# Mutating a nanobody against a Lactobacillus DUF2922 protein

The target is a DUF2922 domain-containing protein from Lactobacillus, possibly represented here by a single domain. The binding site combines a helical face, a pair of strands and adjoining loops, with hydrophobic side chains bordered by lysines.

Target sequence: MAKNTKTTKTLRLTFLDTNNKKNSLTIMTAKPDMEEAEVRSAMTKIASANVFEKEGVGLYHAAQSAAYVERTVSDIFDDSAADKN

Starting nanobody (VHH) sequence: QVQLQESGGGTVQPGGSLKLSCSAAPENGGSPFIMGWFRQAPGQEREFVAGINLVFDTIYYADSVKGRFTISRDNAMNAVYLQMNSVKAEDTAVYYCAATYNLDGIRRRESYDYWGQGTQVTVSS

Modelled complex:
Amino acid sequence: MAKNTKTTKTLRLTFLDTNNKKNSLTIMTAKPDMEEAEVRSAMTKIASANVFEKEGVGLYHAAQSAAYVERTVSDIFDDSAADKN
Amino acid sequence: QVQLQESGGGTVQPGGSLKLSCSAAPENGGSPFIMGWFRQAPGQEREFVAGINLVFDTIYYADSVKGRFTISRDNAMNAVYLQMNSVKAEDTAVYYCAATYNLDGIRRRESYDYWGQGTQVTVSS
């Protein structure tokens, strides 16, 4: 019997805000296998829009790092998806 | 806040072509991250047609329009276009331009914060 296994791959972008504190964005539908230059270009576009602010602090001010994050969930059981009556 | 203005709607015969335009006018900040086209026929829910992620340069289409419609952009004009080819009667609807500063959810109506007023497309013999 095949196991119920689900893998997701997301892109985590980490910026410095205008107070030099780290803030991260997670992109759920990013292209797989982007190279550094492509990711830096996207982060520049996000930073240049300057539309994310909290109490005078620009949240995504300067690119700091980026990583793909893969998460694999293998179900042992899940009663929430089935009617147990 | 982003103001969106659609244009280019009208009547077209089946198998014909039509090009819709949407201009975006952000009042503060930069261009939207995602722009898309939705459509609504009478008695139907507003449905996704095509969208472009301007940050990652990715394009998405609803299955019903793949191969017939093309979404494109003009950065200098701050505009997005929908080229409609080989149109069918089922394409008759009000077409809405939409935009958001979300970075995901391009196919979901709920992801879009700004909407145009809509332009009517009618496919009739």
């Amino acid at each position: 019997m095949a196991k119920n296994t689900k893998t997701t791959k997301t892109l985590r972008l980490t910026f410095l805000d205008t107070n030099n504190k780290k803030n991260s964005l997670t992109i759920m539908t990013a292209k797989p296998d982007m190279e550094e230059a492509e990711v830096r270009s996207a982060m520049t576009k996000i930073a240049s829009a300057n539309v994310f602010e909290k109490e005078g602090v620009g949240l995504y001010h300067a690119a700091q790092s980026a990583a793909y994050v893969e998460r694999t969930v293998s179900d042992i059981f899940d009663d929430s998806a089935a009617d147990k009556n | 806040q982003v103001q969106l203005q659609e244009s280019g709607g009208g009547t077209v015969q089946p198998g014909g072509s039509l090009k819709l335009s949407c201009s975006a006018a952000p009042e503060n900040g930069g261009s939207p991250f995602i722009m898309g086209w939705f459509r609504q026929a009478p008695g139907q829910e507003r449905e996704f047609v095509a969208g472009i992620n301007l940050v990652f340069d990715t394009i998405y289409y609803a299955d019903s329009v793949k191969g017939r419609f093309t979404i494109s952009r003009d950065n200098a004009m701050n505009a997005v276009y929908l080229q409609m080819n080989s149109v069918k009667a089922e394409d008759t609807a009000v077409y809405y331009c939409a935009a958001t500063y979300n970075l995901d959810g391009i196919r979901r109506r709920e992801s879009y914060d700004y909407w145009g007023q809509g332009t009517q497309v009618t496919v009739s013999s």

Residues are numbered sequentially along each chain, without an antibody numbering scheme. All structures and outcomes here are computed, and experiments might show different effects.

At the start, the binder's CDR1 placed F33 against target I46, A49 and F52. In CDR2, V55 and F56 met hydrophobic residues while D57 paired with target K45. In CDR3, Y101, L103 and D104 reached target V51, I27 and T29, respectively. Every mutation below was in the binder, and each mutant was compared with the running best.

## L54Q

L54Q came out ahead in the prediction and became the running best. Both leucine and glutamine at this CDR2 position hydrogen-bonded to target K45 through the backbone, so the contacts did not explain the gain. A polar side chain may simply suit this spot better.

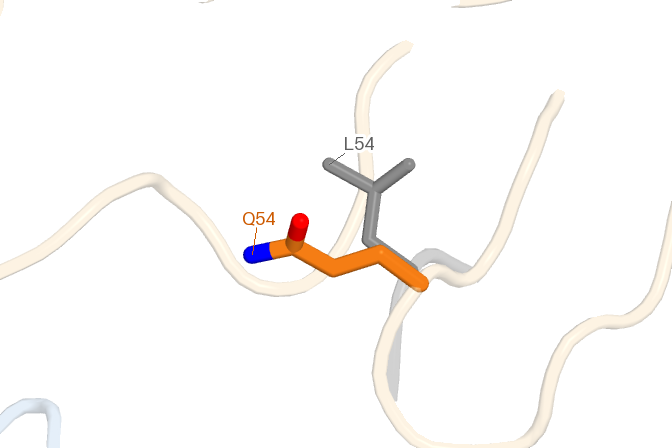
L54Q in close-up, with the old side chain gray and the new one orange; target residues, blue in other views, are too distant to appear. Dashes in these pictures mark polar contacts in a single prediction; the text counts only contacts that most of the models share.

## T58D+Y60W+D104W

T58D+Y60W+D104W gave a predicted loss. Binder D104 had packed against target I27, M28 and T29, hydrogen-bonding to the M28 and T29 backbone and to T29 itself. Tryptophan, lacking aspartate's acceptor oxygens, kept none of this. In CDR2, D58 gave up threonine's contact with target K31, W60 made no lasting contact, and the D57 salt bridge disappeared, leaving several possible causes.

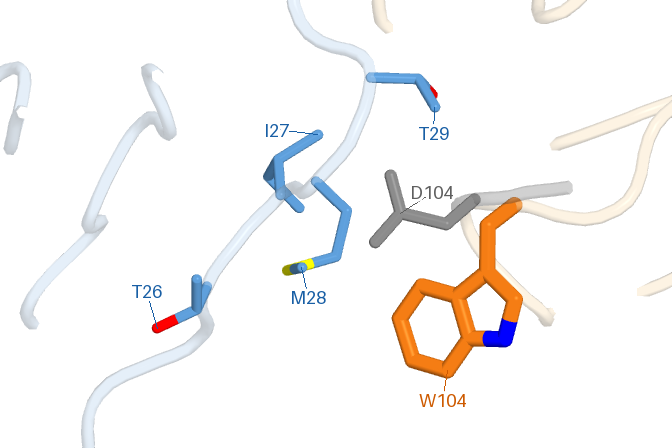
D104W beside target T26, I27, M28 and T29.

## Q54L+Y101R

Q54L+Y101R fell behind in the prediction. L54 only grazed target K45, and although R101 still touched target V51, it replaced an aromatic ring with a charged chain beside a hydrophobic residue. Binder F33 also lost target I46. Undoing the earlier gain at 54 could account for some or all of the loss.

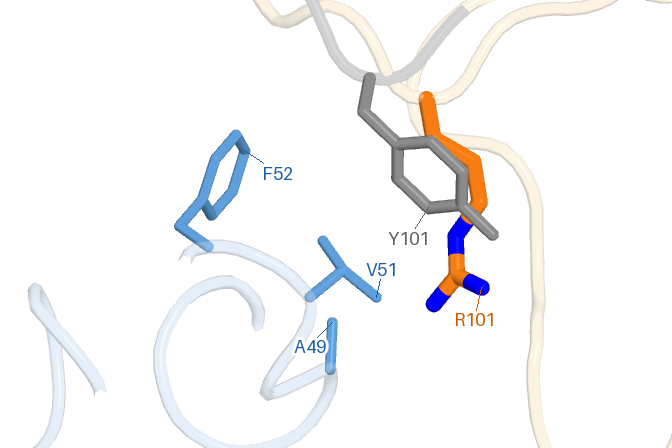
Y101R near target A49, V51 and F52.

## D57T+L103Y+D104A

D57T+L103Y+D104A produced a large predicted loss, with no reliable binding arrangement. The mutations removed the charge that paired with target K45, enlarged the residue resting on target I27 and I46, and deleted the carboxylate serving the M28–T29 loop. Their shares could not be separated.

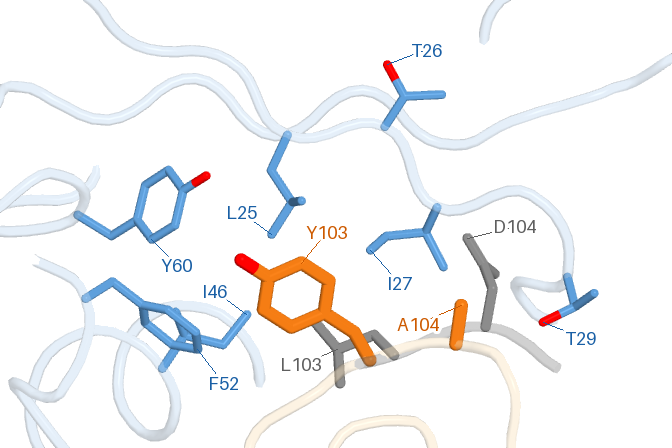
L103Y+D104A with target residues including I27, T29, I46 and F52.

## N28G+L103R

With N28G+L103R, the prediction dropped far behind and the complex became uncertain. Binder N28 in CDR1 had only brushed target V51, whereas L103 lay against target I27 and I46. A charge between those isoleucines seems the likelier problem, though glycine could also have loosened CDR1.

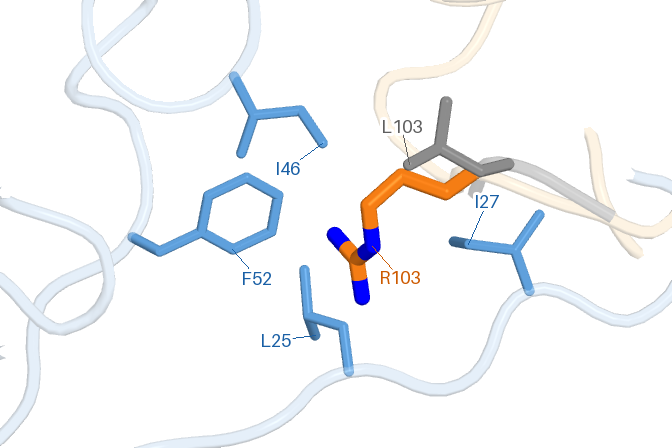
L103R among target L25, I27, I46 and F52.

## F33Y+Y101Q

F33Y+Y101Q came out behind in the prediction. Y33 preserved the ring's packing and added a hydrogen bond to the target I46 backbone, while Q101 still reached target V51. The backbone bond between binder G30 and target A49 was lost. A new hydrogen bond need not bring a net gain, perhaps because polar groups must shed water to enter a hydrophobic patch.

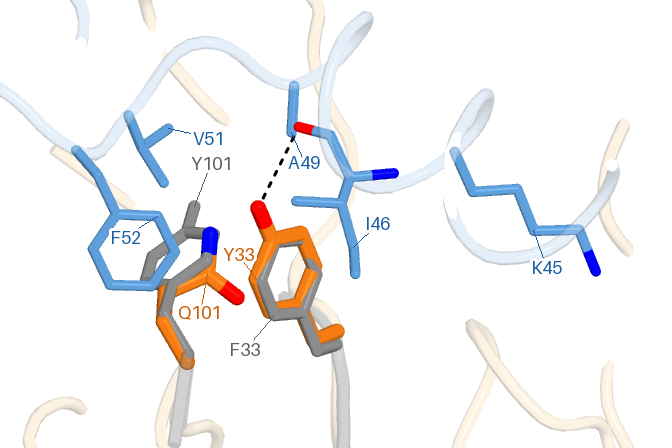
F33Y+Y101Q near target I46, A49, V51 and F52.

## V55Y+Y101D+D104V

For V55Y+Y101D+D104V, the predicted loss was large, and no dependable complex emerged. Compact V55 had fitted against target A42 and I46, where tyrosine might crowd the helix. D101 brought charge to the position facing target V51, and V104 could not make aspartate's side-chain hydrogen bonds. Any of these might have mattered.

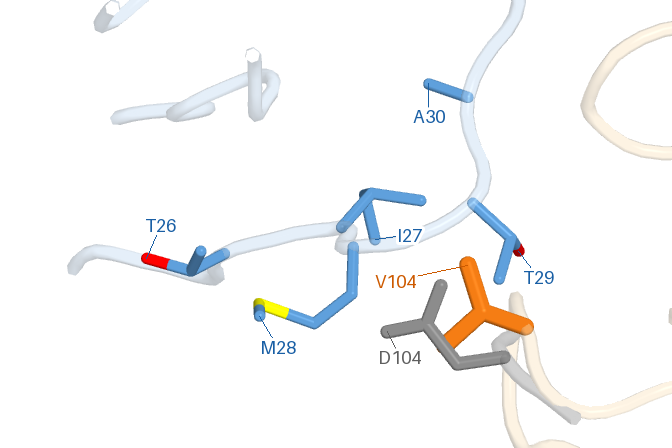
D104V laid onto the earlier design's pose beside target T26 through A30.

## G30Y+F56R

G30Y+F56R finished far behind in the prediction, without a trustworthy placement on the target. Binder F56 had nestled among target L11, I27, M34 and A42, a nonpolar pocket that would probably accommodate arginine poorly. Y30 simultaneously added bulk where glycine's backbone had bonded to target A49.

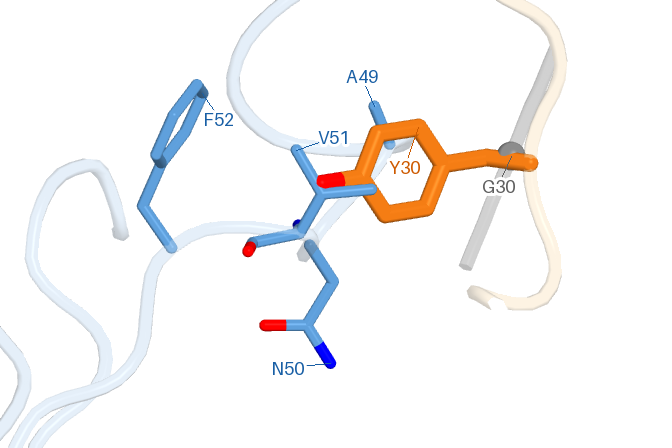
G30Y laid onto the earlier design's pose near target A49, N50, V51 and F52.

## L103F+D104T

L103F+D104T brought a predicted loss. F103 retained leucine's contacts with target I27 and I46, but T104 no longer engaged the target, and binder G30 lost its bond to A49. Threonine is polar, yet it may lack the reach and charge that let aspartate hold the M28–T29 loop.

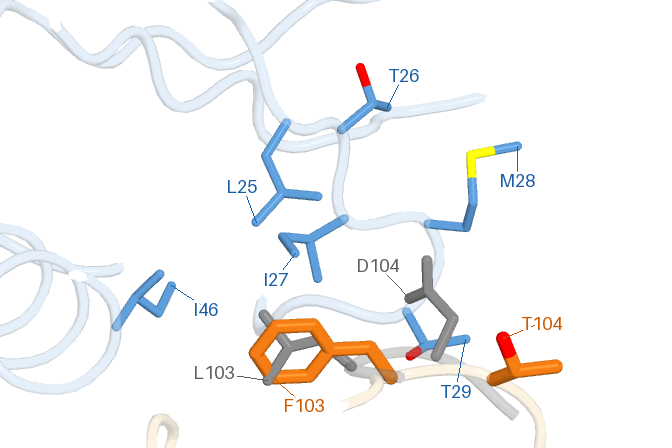
L103F+D104T beside target L25 through T29 and I46.

## G30Y+F33I+Y101I

G30Y+F33I+Y101I trailed in the prediction. Y30 traded the backbone bond to target A49 for packing against V51, which I101 also touched. I33 kept target F52 but lost I46 and A49, suggesting that isoleucine could not span the patch as the ring had. Binder L103 gained target L25 and F52, while F56 lost L11. This complex was still well defined, which pointed toward F56R in the earlier G30Y mutant.

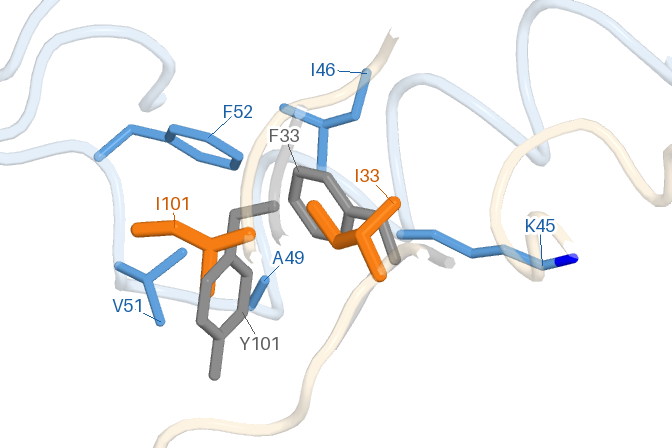
F33I+Y101I facing target I46, A49, V51 and F52.

## Q54L+D57G+S111D

Q54L+D57G+S111D registered a predicted loss. G57 could not form the salt bridge to target K45, L54 scarcely reached that lysine, and binder T58 left target K31. Position 111 in CDR3 had no steady contact as either residue, so weakened CDR2 contacts were the more plausible cause.

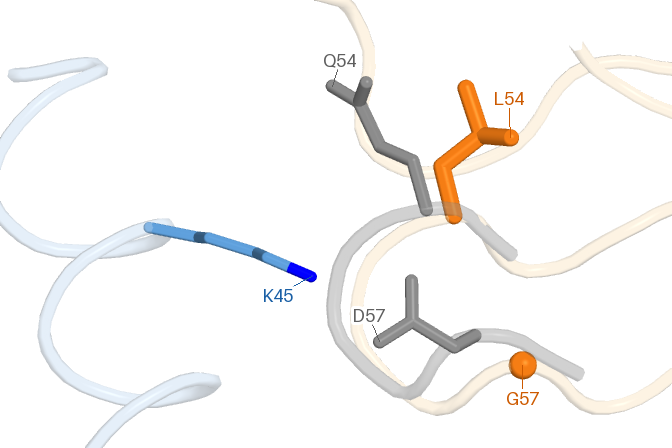
Q54L+D57G beside target K45.

## Q54L+I59T+G105Y

Q54L+I59T+G105Y also came out behind in the prediction. L54 kept the backbone bond to target K45, position 59 stayed off the interface, and Y105 in CDR3 merely skimmed target M28. The contacts offered little explanation, although the result agreed with the earlier preference for glutamine over leucine.

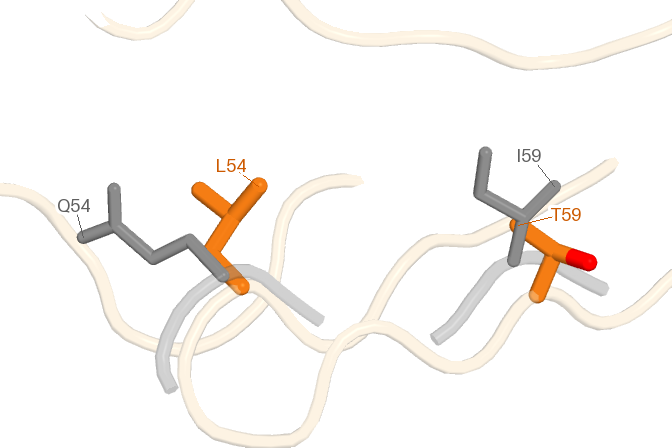
Q54L+I59T, with no target residue near enough to be drawn.

## F56Y

F56Y alone caused a large predicted loss and left the binder's position uncertain. The only addition was a hydroxyl on the ring enclosed by target L11, I27, M34 and A42. The pocket probably lacked room or a hydrogen-bonding partner for it. Together with the arginine mutant, this suggested a strict preference for a nonpolar side chain.

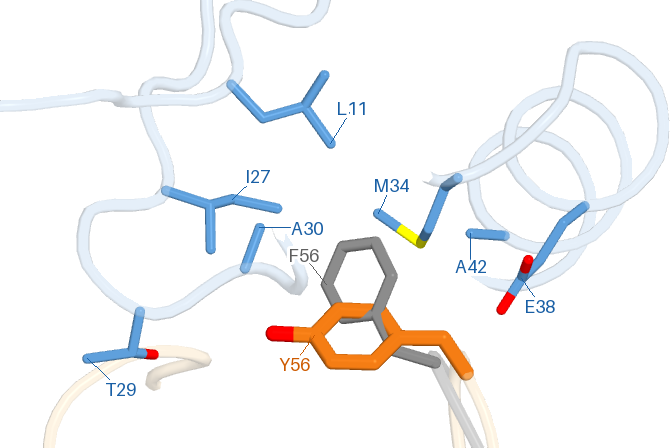
F56Y surrounded by target residues including L11, I27, M34 and A42.

## D57A

D57A put the binder behind in the prediction. Alanine abandoned the salt bridge to target K45 and made only a glancing contact with K31; binder G30's bond to target A49 also vanished. This single mutation supported a role for the charge pair, consistent with the threonine and glycine mutants.

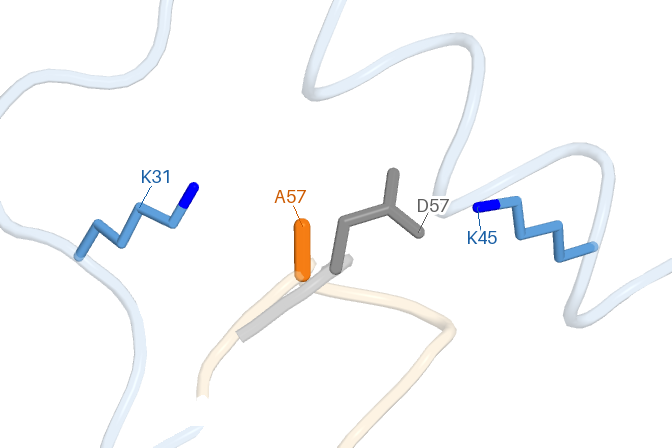
D57A with target K31 and K45.

## I34V+Y101W

I34V+Y101W delivered a predicted gain and became the running best. W101 packed against target V51 as tyrosine had, and its broader ring may have covered that hydrophobic edge better. Position 34 in CDR1 made no steady target contact, but an indirect effect remained possible. Binder G30's bond to target A49 was lost here too, so it was evidently dispensable.

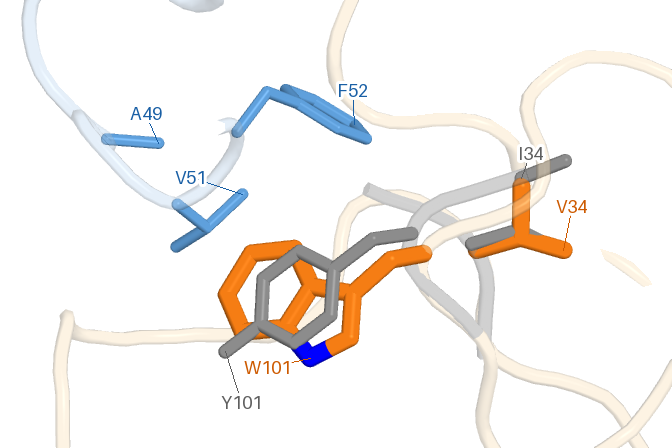
I34V+Y101W near target A49, V51 and F52.

## G30A+Q54R+G105W

G30A+Q54R+G105W moved ahead in the prediction and was carried forward as the running best. Where G105 had made no steady contact, W105 packed against target T29 and hydrogen-bonded to it through the backbone, extending the interface beside binder D104. A30 lightly touched target A49 and V51, and R54 kept the backbone bond to K45. Tryptophan made the clearest new contacts, but its contribution was not isolated.

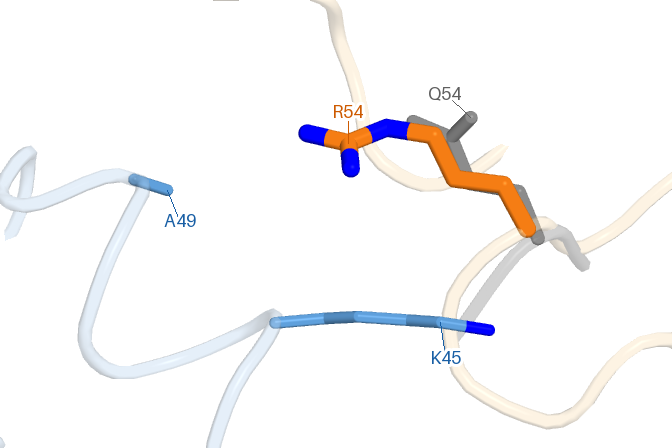
Q54R near target K45 and A49.

## A30G+R54L

A30G+R54L gave a predicted loss, so the running best stood. G30 gave up alanine's light contacts, while L54 retained the backbone bond to target K45 and binder V55 gained one. Since W105 was still present, position 30, position 54 or both evidently mattered, though the contacts did not make clear why.

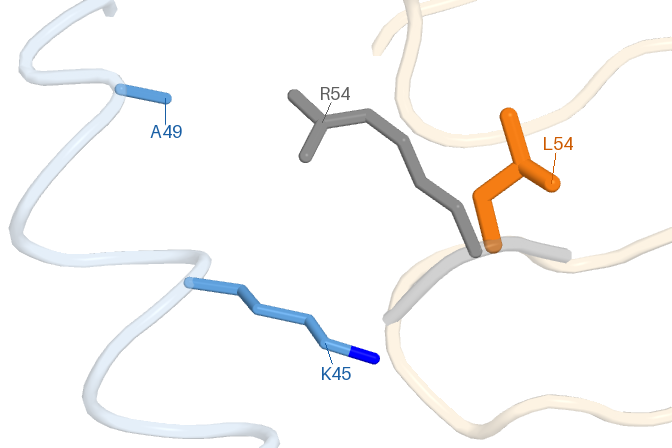
R54L near target K45 and A49.

## The resulting design

The best design carried G30A+I34V+L54R+Y101W+G105W relative to the start. It came out far ahead of that nanobody in the prediction, with a confidently modelled interface in which W101 touched both target V51 and F52.

Final sequence: QVQLQESGGGTVQPGGSLKLSCSAAPENGASPFVMGWFRQAPGQEREFVAGINRVFDTIYYADSVKGRFTISRDNAMNAVYLQMNSVKAEDTAVYYCAATWNLDWIRRRESYDYWGQGTQVTVSS

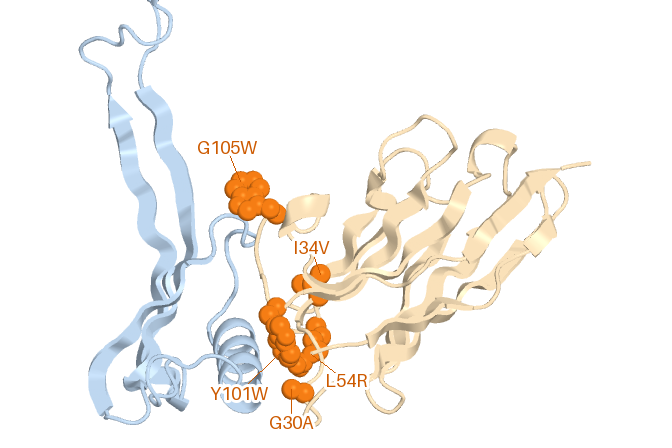
The whole final complex, with the target pale blue, the binder pale orange and the side chains that differ from the start as orange spheres.

## What this target wants from a binder

The predictions favor a hydrophobic center: binder F56 in the pocket of target L11, I27, M34 and A42, compact V55 against the helix, L103 on I27 and I46, and F33 across I46, A49 and F52. Around it, they favor aspartate at binder 57 for target K45 and at 104 for the M28–T29 loop. The evidence is most direct for F56 and D57, each mutated alone.

At the margins, the favored designs had a long polar side chain at binder 54, tryptophan at 101 beside target V51, and tryptophan at 105 against target T29, although both tryptophans arrived with other mutations. The predictions argue against adding even a hydroxyl at 56, placing charge at 101 or 103, restoring leucine at 54, or removing either interface aspartate.